Q: The target is Na(+)-translocating NADH-quinone reductase subunit B from Alteromonadales.

Target sequence: MEVTMQLSEIKLAISQQTKHPTIISYADSNHYLLGVEDLRGNFYSVRNKAGKQLSLHSIKQAEVLLKQQGIHYAMIEIQTAYDEMIGNSSASHYHYRVEF

Starting nanobody, numbered sequentially: EVQLVESGGGLVQPGGSLRLSCAASGFTISTYDMAWFRQAPGKEREGVSGINFNLDVIYYADSVKGRFTISSDNAKNTVYLQMNSLRPEDTAVYYCARGADDEPIIDDEGLVDYWGKGTLVTVSS

Computed backbone of the complex, before any changes:
């Protein structure tokens, strides 16, 4: 059972440093998700009020949204279409931090 | 029929202010991403500001943050752009744009499904 995440909830969710703002990049589909990731690697994606998952076309768009929430960094997680197909969302994938 | 009609453009001195309006018809603005773009002579059209009601977010280009304010009057189905501390480099045709509620436009023209005709803003000493 996944918890629904609103964009406005990210700052509170990361405040105790057990979750980090996270952008998932699916390199082969030009498809980016925004949310938070906990220390166990679980990802909680942002959805709009209608329950639609937020889907972006660039890391820059995610940065703009985070800045509006007062957040100036994120972890970028690179995933593949294969990982998405088999449901593998793991902290063992390449991560890097960006500041903006 | 979906229509976006911009108004409020004109000639203003540097440091001055203008308020642009985008009157929407044929849809309800509160179910879409609504944005302002601008195109200066000889330049590519660029995103200025937007409001997405379903994400409850307002966003700005870095070049206008602190000087421009986007707002709406949902009862009038109208989006506004208050432009303060205007500079000559703000001279452009300003366009109202609409996009889907789950993909905020944020400077990506490919996400725009309807454009207004534009209103000219000239900032000149």
């Amino acid at each position: 059972m996944e918890v629904t995440m609103q964009l406005s909830e990210i700052k509170l969710a990361i405040s105790q440093q057990t979750k980090h703002p996270t952008i998932i990049s699916y390199a082969d589909s030009n498809h980016y998700l925004l949310g938070v990731e906990d220390l166990r690697g679980n990802f909680y994606s942002v959805r709009n009020k209608a329950g639609k998952q937020l889907s972006l076309h660039s890391i820059k768009q995610a940065e703009v949204l985070l800045k509006q929430q007062g957040i100036h960094y994120a972890m970028i997680e690179i995933q593949t279409a294969y990982d998405e197909m088999i449901g593998n969302s793991s902290a063992s994938h390449y991560h890097y931090r960006v500041e903006f | 029929e979906v229509q976006l009609v911009e108004s409020g453009g004109g000639l203003v001195q540097p440091g001055g202010s203008l308020r642009l309006s985008c009157a929407a018809s044929g849809f309800t603005i509160s179910t879409y991403d609504m944005a302002w773009f601008r195109q200066a002579p000889g330049k590519e059209r660029e995103g200025v500001s937007g409001i997405n009601f379903n994400l409850d977010v307002i966003y700005y280009a870095d070049s206008v943050k602190g000087r421009f304010t986007i707002s709406s009057d949902n009862a009038k189905n109208t989006v506004y752009l208050q432009m303060n501390s205007l500079r000559p480099e703000d001279t452009a045709v300003y366009y109202c744009a609409r996009g889907a509620d789950d993909e905020p436009i944020i400077d990506d023209e490919g996400l725009v499904d309807y454009w207004g005709k534009g209103t000219l803003v000239t900032v000149s000493s």

Every structure and outcome here is computed, and none is measured.

The first variant changes the binder's CDR3: glutamate 103 to tyrosine and isoleucine 106 to lysine. Glu103 rests against the target's His57, and Ile106 against its Gln61, Val64 and Leu65. What happens?

A: Binding is far less likely, by the model, which cannot place the nanobody reliably. A charge on that largely nonpolar helix face may be costly, but neither mutation is isolated.

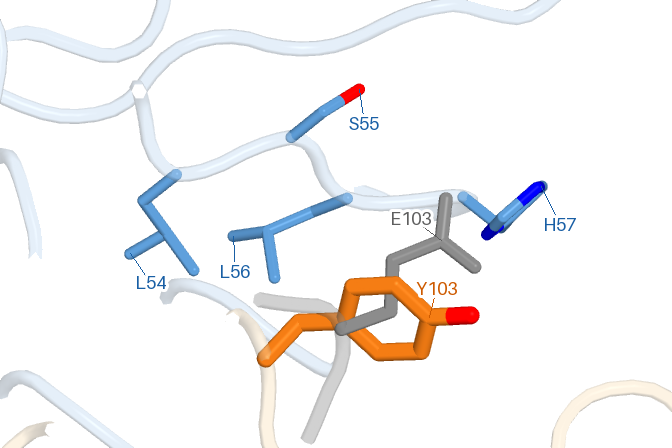
Glutamate 103 to tyrosine, overlaid on the starting pose near target Ser55 and His57, with the old side chain gray, the new orange and the target blue. Here and below, any dashes link polar atoms that lie close in one sampled model; the text goes by what most predictions agree on, which may be fewer bonds.

Q: What about isoleucine 58 to proline, proline 104 to phenylalanine and isoleucine 106 to valine? In CDR2, Ile58's backbone hydrogen-bonds to target Gln68, while Pro104 lies against target Leu54, Leu56 and Leu65.

A: This comes out behind in the prediction. The pose shifts, Pro58 only grazes Gln68, and neither Phe104 nor Val106 holds a contact, suggesting a poorer hydrophobic fit.

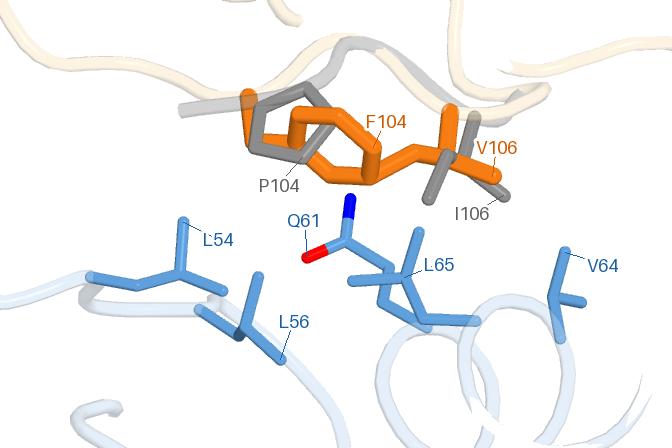
Proline 104 to phenylalanine and isoleucine 106 to valine, near target Leu56, Val64 and Leu65.

Q: And glutamate 103 to leucine alone, beside target His57?

A: It is predicted to be deleterious. Leu103 reaches target Ser55, Leu56 and His57, but binder Asp102 and Pro104 lose packing. The site may prefer a polar side chain.

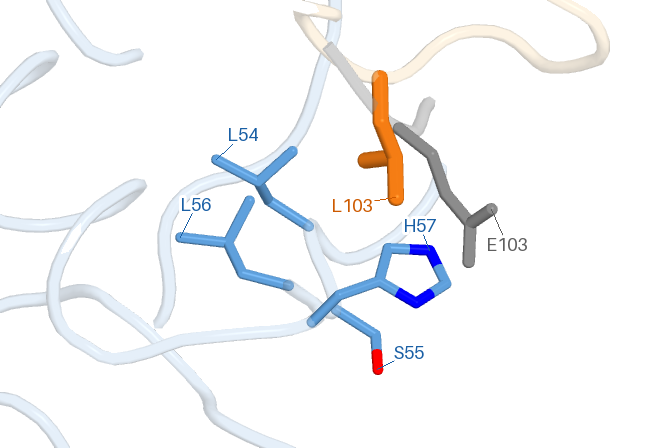
Glutamate 103 to leucine, near target Ser55, Leu56 and His57.

Q: Leu111 in CDR3 just brushes target His57 and Gln61. How does leucine 111 to serine fare?

A: The variant is less likely to bind, by the model, although Ser111 and binder Asp108 both gain hydrogen bonds to His57. Leucine's bulk may matter more.

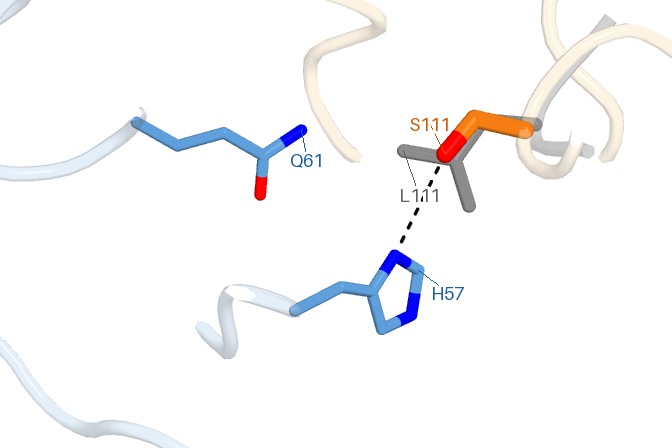
Leucine 111 to serine, near target His57 and Gln61.

Q: And leucine 111 to histidine?

A: That is predicted to be neutral, so leucine stays. His111 leans on target His57, and its ring may supply the bulk that serine lacks.

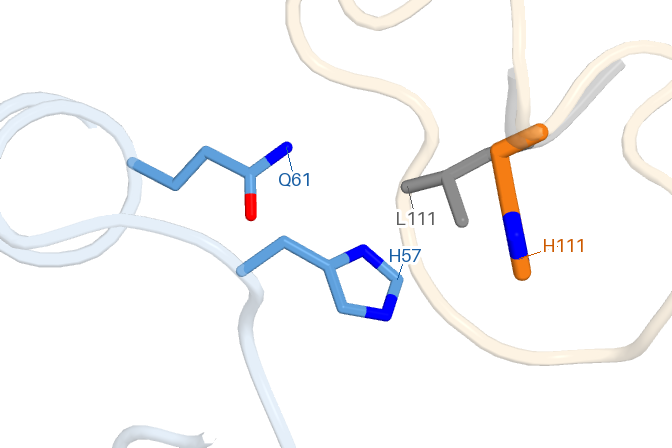
Leucine 111 to histidine, near target His57 and Gln61.

Q: Next are aspartate 101 to phenylalanine, isoleucine 105 to leucine and isoleucine 106 to leucine. Asp101 forms a salt bridge with target Lys52, Ile105's backbone bonds to target Gln61, and Ile106 lies on the helix.

A: They come out far behind in the prediction, with no dependable pose. Losing the charge pair or reshaping the helix contact could each be responsible.

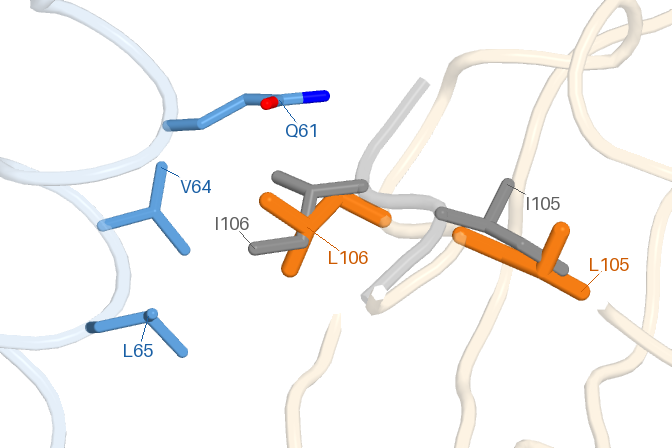
Isoleucine 105 to leucine and isoleucine 106 to leucine, near target Gln61, Val64 and Leu65.

Q: What of isoleucine 58 to valine with alanine 100 to arginine? Ile58 has its backbone bond to target Gln68, and Ala100 in CDR3 has no lasting contact.

A: The pair is predicted to be beneficial and becomes the incumbent. Val58 only skims Gln68 and Arg100 only skims target His57, while binder Asp102 trades packing on target Lys52 for a hydrogen bond to Asn48. The effect may be indirect.

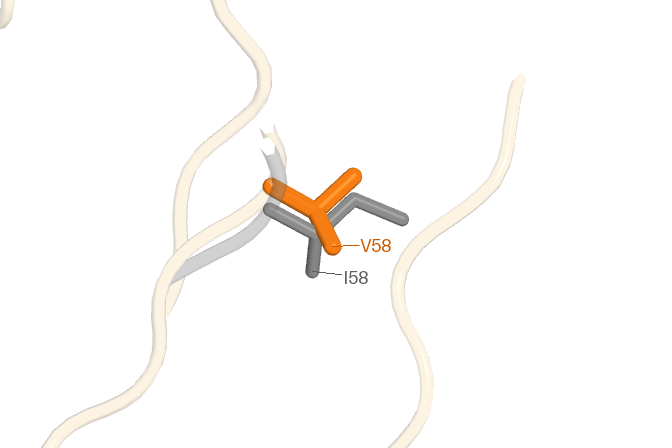
Isoleucine 58 to valine, with no target residue close enough to draw.

Q: Glu103 now sits at the fringe of target Ser55 and His57. What does glutamate 103 to threonine do?

A: It makes binding more likely, by the model, and is carried forward. Thr103 nestles against target Leu56 and His57 and hydrogen-bonds to Gln61, while binder Asp101 gains a bond to His57. A short side chain with a hydroxyl seems to suit this partly polar spot.

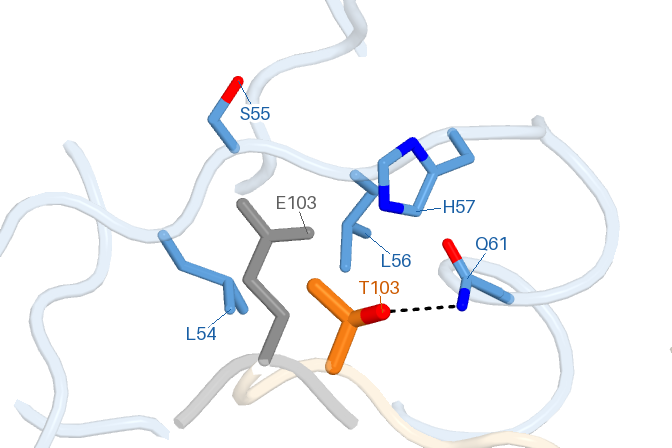
Glutamate 103 to threonine, near target Leu56, His57 and Gln61.

Q: In CDR2, Asp56 lies against target Lys49. How about aspartate 56 to glutamate?

A: It comes out behind the incumbent in the prediction. Glu56 keeps that contact, but binder Leu55 and Tyr59 lose theirs with the target helix. The extra length may nudge CDR2.

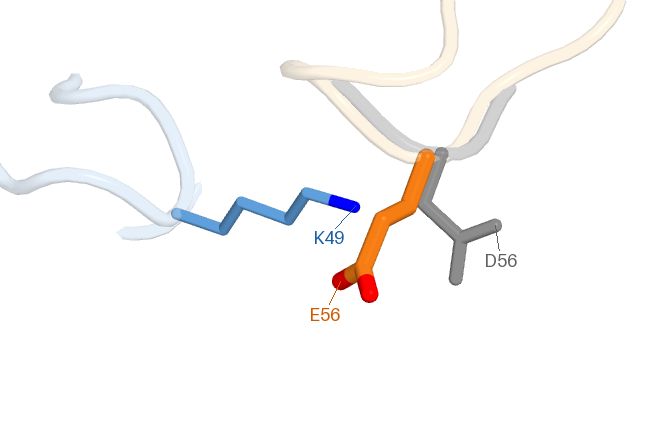
Aspartate 56 to glutamate, beside target Lys49.

Q: Take aspartate 33 to glutamate in CDR1, valine 58 to isoleucine and isoleucine 105 to valine. Only Val58 now touches the target, faintly, at Gln68.

A: The set is predicted to be neutral and is not kept. All three contact patterns persist, as might be expected of conservative swaps at the margins.

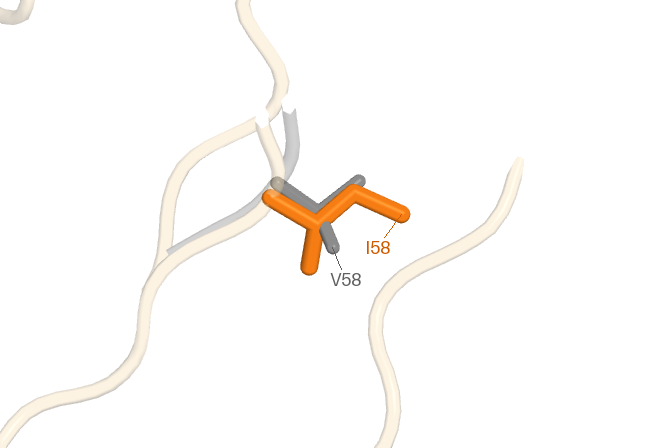
Valine 58 to isoleucine, with no target residue in drawing range.

Q: And isoleucine 29 to phenylalanine, phenylalanine 53 to tryptophan and threonine 103 to glutamate? Ile29 in CDR1 has no stable contact, Phe53 in CDR2 grazes target Lys49, and Thr103 bonds to target Gln61.

A: This variant is much less likely to bind, by the model. Glu103 hydrogen-bonds to target His31, Ser55 and His57, but the pose moves and binder Asn54 loses its backbone pairing with Lys49. Neither aromatic residue engages. The new bonds apparently cannot replace the old arrangement.

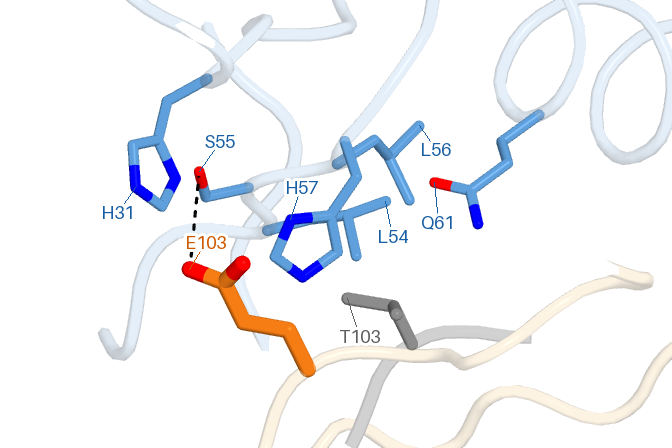
Threonine 103 to glutamate, near target His31, Ser55, His57 and Gln61.

Q: What about threonine 103 to leucine with leucine 111 to glutamine? Both currently press on target His57.

A: The prediction puts this far behind. Gln111 hydrogen-bonds to His57 and Leu103 packs there too, but the bond from position 103 to target Gln61 disappears, a plausible cause.

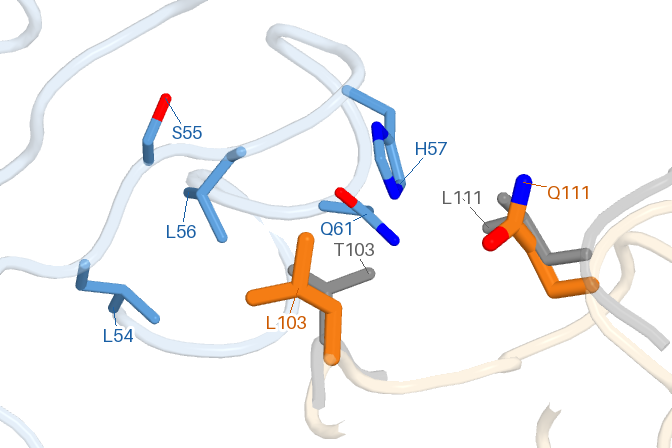
Threonine 103 to leucine and leucine 111 to glutamine, near target His57 and Gln61.

Q: Suppose aspartate 102 to tyrosine is paired with leucine 111 to glycine. Asp102 bonds to target Asn48 and forms a salt bridge with Lys52, while Leu111 touches target His57.

A: That is predicted to be strongly deleterious. Tyr102 hardly reaches Asn48, and Gly111 holds no contact. The lost charge and the lost bulk may both count.

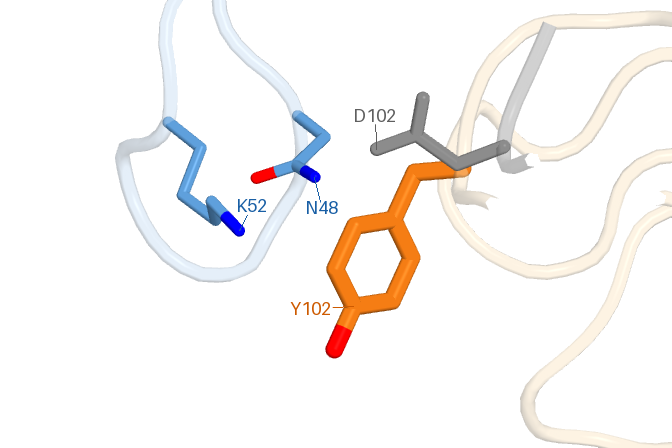
Aspartate 102 to tyrosine, near target Asn48 and Lys52.

Q: And threonine 103 to leucine by itself, at target Leu56, His57 and Gln61?

A: Binding becomes far less likely, by the model, so this mutation suffices without Gln111. Leu103 contacts target Ser55 and His57 but has no hydroxyl for Gln61, and binder Asp101 stops packing on His57. This supports a preference for a small polar residue.

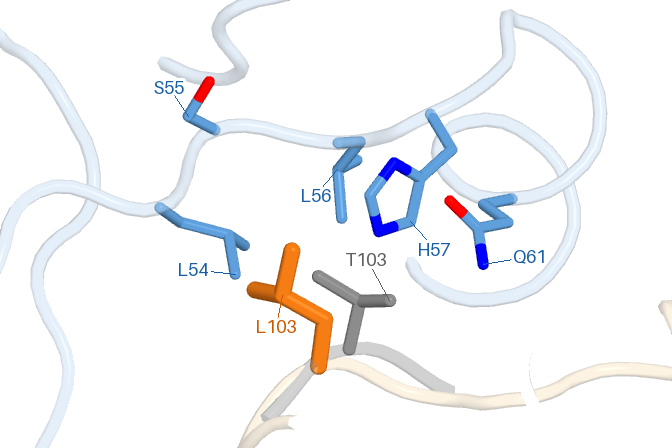
Threonine 103 to leucine, near target Ser55, His57 and Gln61.

Q: Consider isoleucine 29 to phenylalanine, asparagine 54 to glycine and isoleucine 105 to valine. Only Asn54 engages the target, lying against Asn48 and pairing backbones with Lys49.

A: The trio comes out ahead in the prediction and is the new incumbent. Gly54 keeps the backbone bond, binder Asp102 regains packing on target Lys52, and Phe29 and Val105 make no steady contact. Glycine may ease the CDR2 turn, though its share cannot be separated.

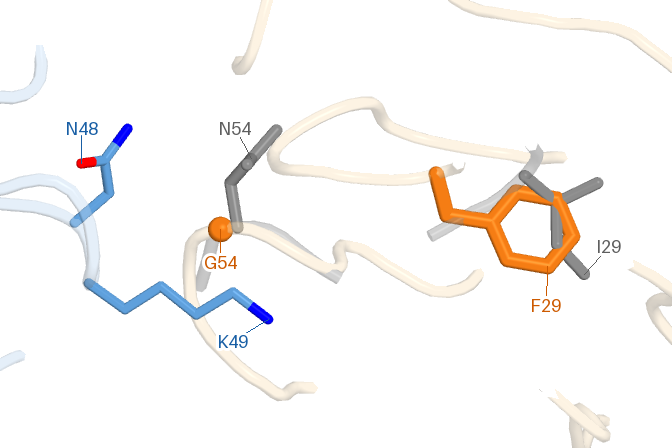
Asparagine 54 to glycine and isoleucine 29 to phenylalanine, with target Asn48 and Lys49.

Q: How do valine 57 to leucine, proline 104 to valine and isoleucine 106 to phenylalanine fare? On the target helix, CDR2's Val57 meets Gln68, Pro104 meets Gln61 and Leu65, and Ile106 meets Lys60, Gln61 and Val64.

A: They are predicted to be highly deleterious. Phe106 still lies on the helix, but Leu57 and Val104 make only glancing contacts, and position 104 loses its backbone bond to Gln61. Shape probably matters beyond hydrophobicity.

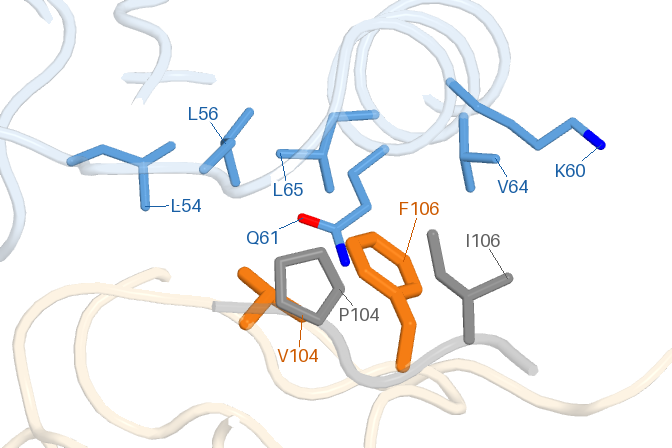
Isoleucine 106 to phenylalanine and proline 104 to valine, near target Gln61, Val64 and Leu65.

Q: What of serine 30 to threonine with proline 104 to phenylalanine? Ser30 in CDR1 brushes target Lys49, and Pro104 sits against target Gln61 and Leu65.

A: The variant falls far behind in the prediction. Thr30 has no lasting contact. Phe104 keeps proline's contacts and adds target Val64, yet binder Val57 and Tyr59 lose their packing on the helix. The large ring may crowd them out.

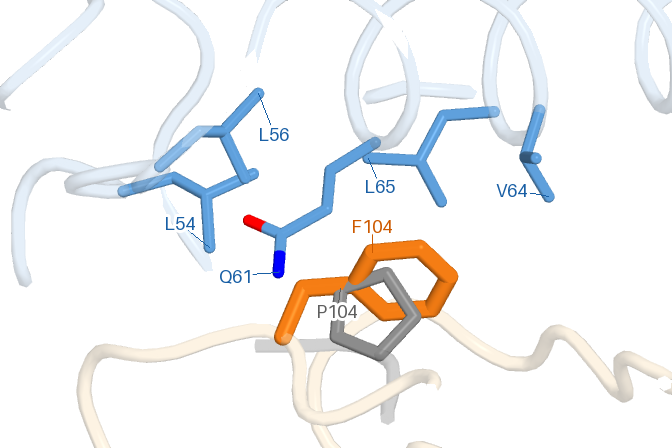
Proline 104 to phenylalanine, near target Gln61, Val64 and Leu65.

Q: And phenylalanine 53 to tyrosine with valine 58 to histidine? Phe53's backbone now bonds to target Lys49, and Val58 skims target Gln68.

A: By the model, binding is much less likely. Both contacts survive, but binder Thr103 loses its bond to target Gln61 and Pro104 its packing there. The mutated residues' own contacts do not explain this.

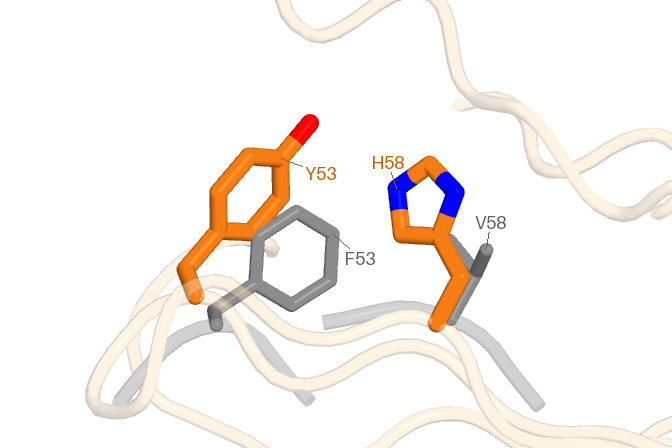
Phenylalanine 53 to tyrosine and valine 58 to histidine, with no target residue near enough to show.

Q: What about arginine 100 to lysine, proline 104 to tyrosine and isoleucine 106 to lysine? Arg100 grazes target His57, while Pro104 and Ile106 lie on the target helix.

A: The combination is predicted to be severely deleterious, and no trustworthy pose emerges. Both variants carrying Lys106 end this way, hinting that the helix disfavors that charge, though the mutation never appears alone.

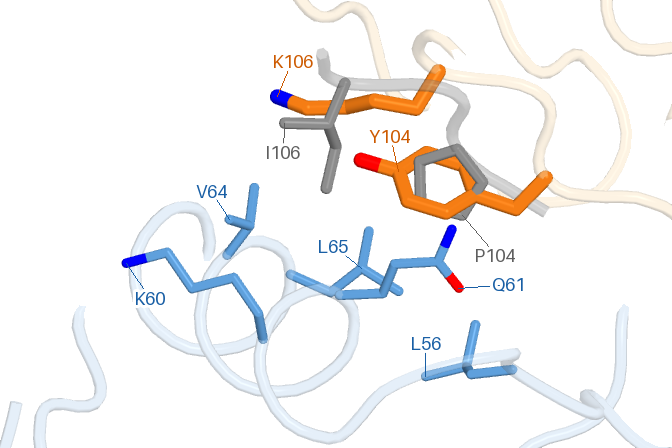
Proline 104 to tyrosine and isoleucine 106 to lysine, near target Lys60, Gln61, Val64 and Leu65.

Q: Which design is best overall?

A: The incumbent with Phe29, Gly54, Val58, Arg100, Thr103 and Val105. It comes out far ahead of the start in the prediction, with a confidently modelled interface.

Its sequence: EVQLVESGGGLVQPGGSLRLSCAASGFTFSTYDMAWFRQAPGKEREGVSGINFGLDVVYYADSVKGRFTISSDNAKNTVYLQMNSLRPEDTAVYYCARGRDDTPVIDDEGLVDYWGKGTLVTVSS

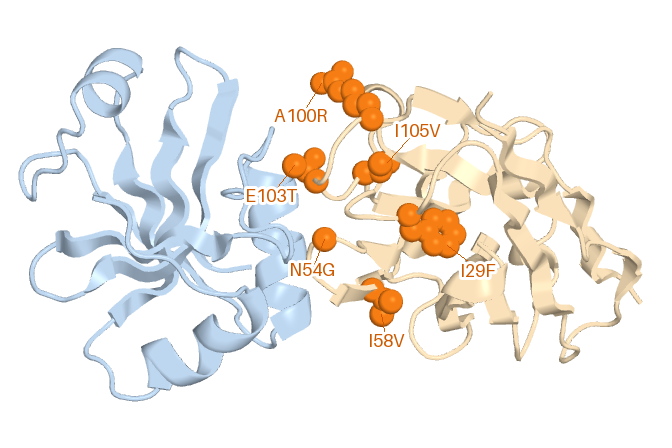
The whole final complex, with the target pale blue, the binder pale orange and side chains that differ from the start as orange spheres.

Q: What does this target want from a binder?

A: Along the target's helix from Lys60 to Gln68, the predictions favor well-fitted hydrophobic packing from binder Leu55, Val57, Tyr59, Pro104 and Ile106. At target Leu56, His57 and Gln61, they favor a small hydrogen-bonding threonine at binder position 103, flanked by Asp101 and by some bulk at 111. The target's loop from Asn48 to Lys52 takes backbone bonds from binder positions 53 and 54 and a salt bridge from Asp102.

They disfavor leucine at binder position 103, serine at 111 and glutamate at 56. Replacing Pro104, Ile106 or either aspartate at 101 and 102 also looks risky, though that evidence comes only from combined mutations. An added contact is no gain in itself, since several variants make new ones and still fall behind in the prediction.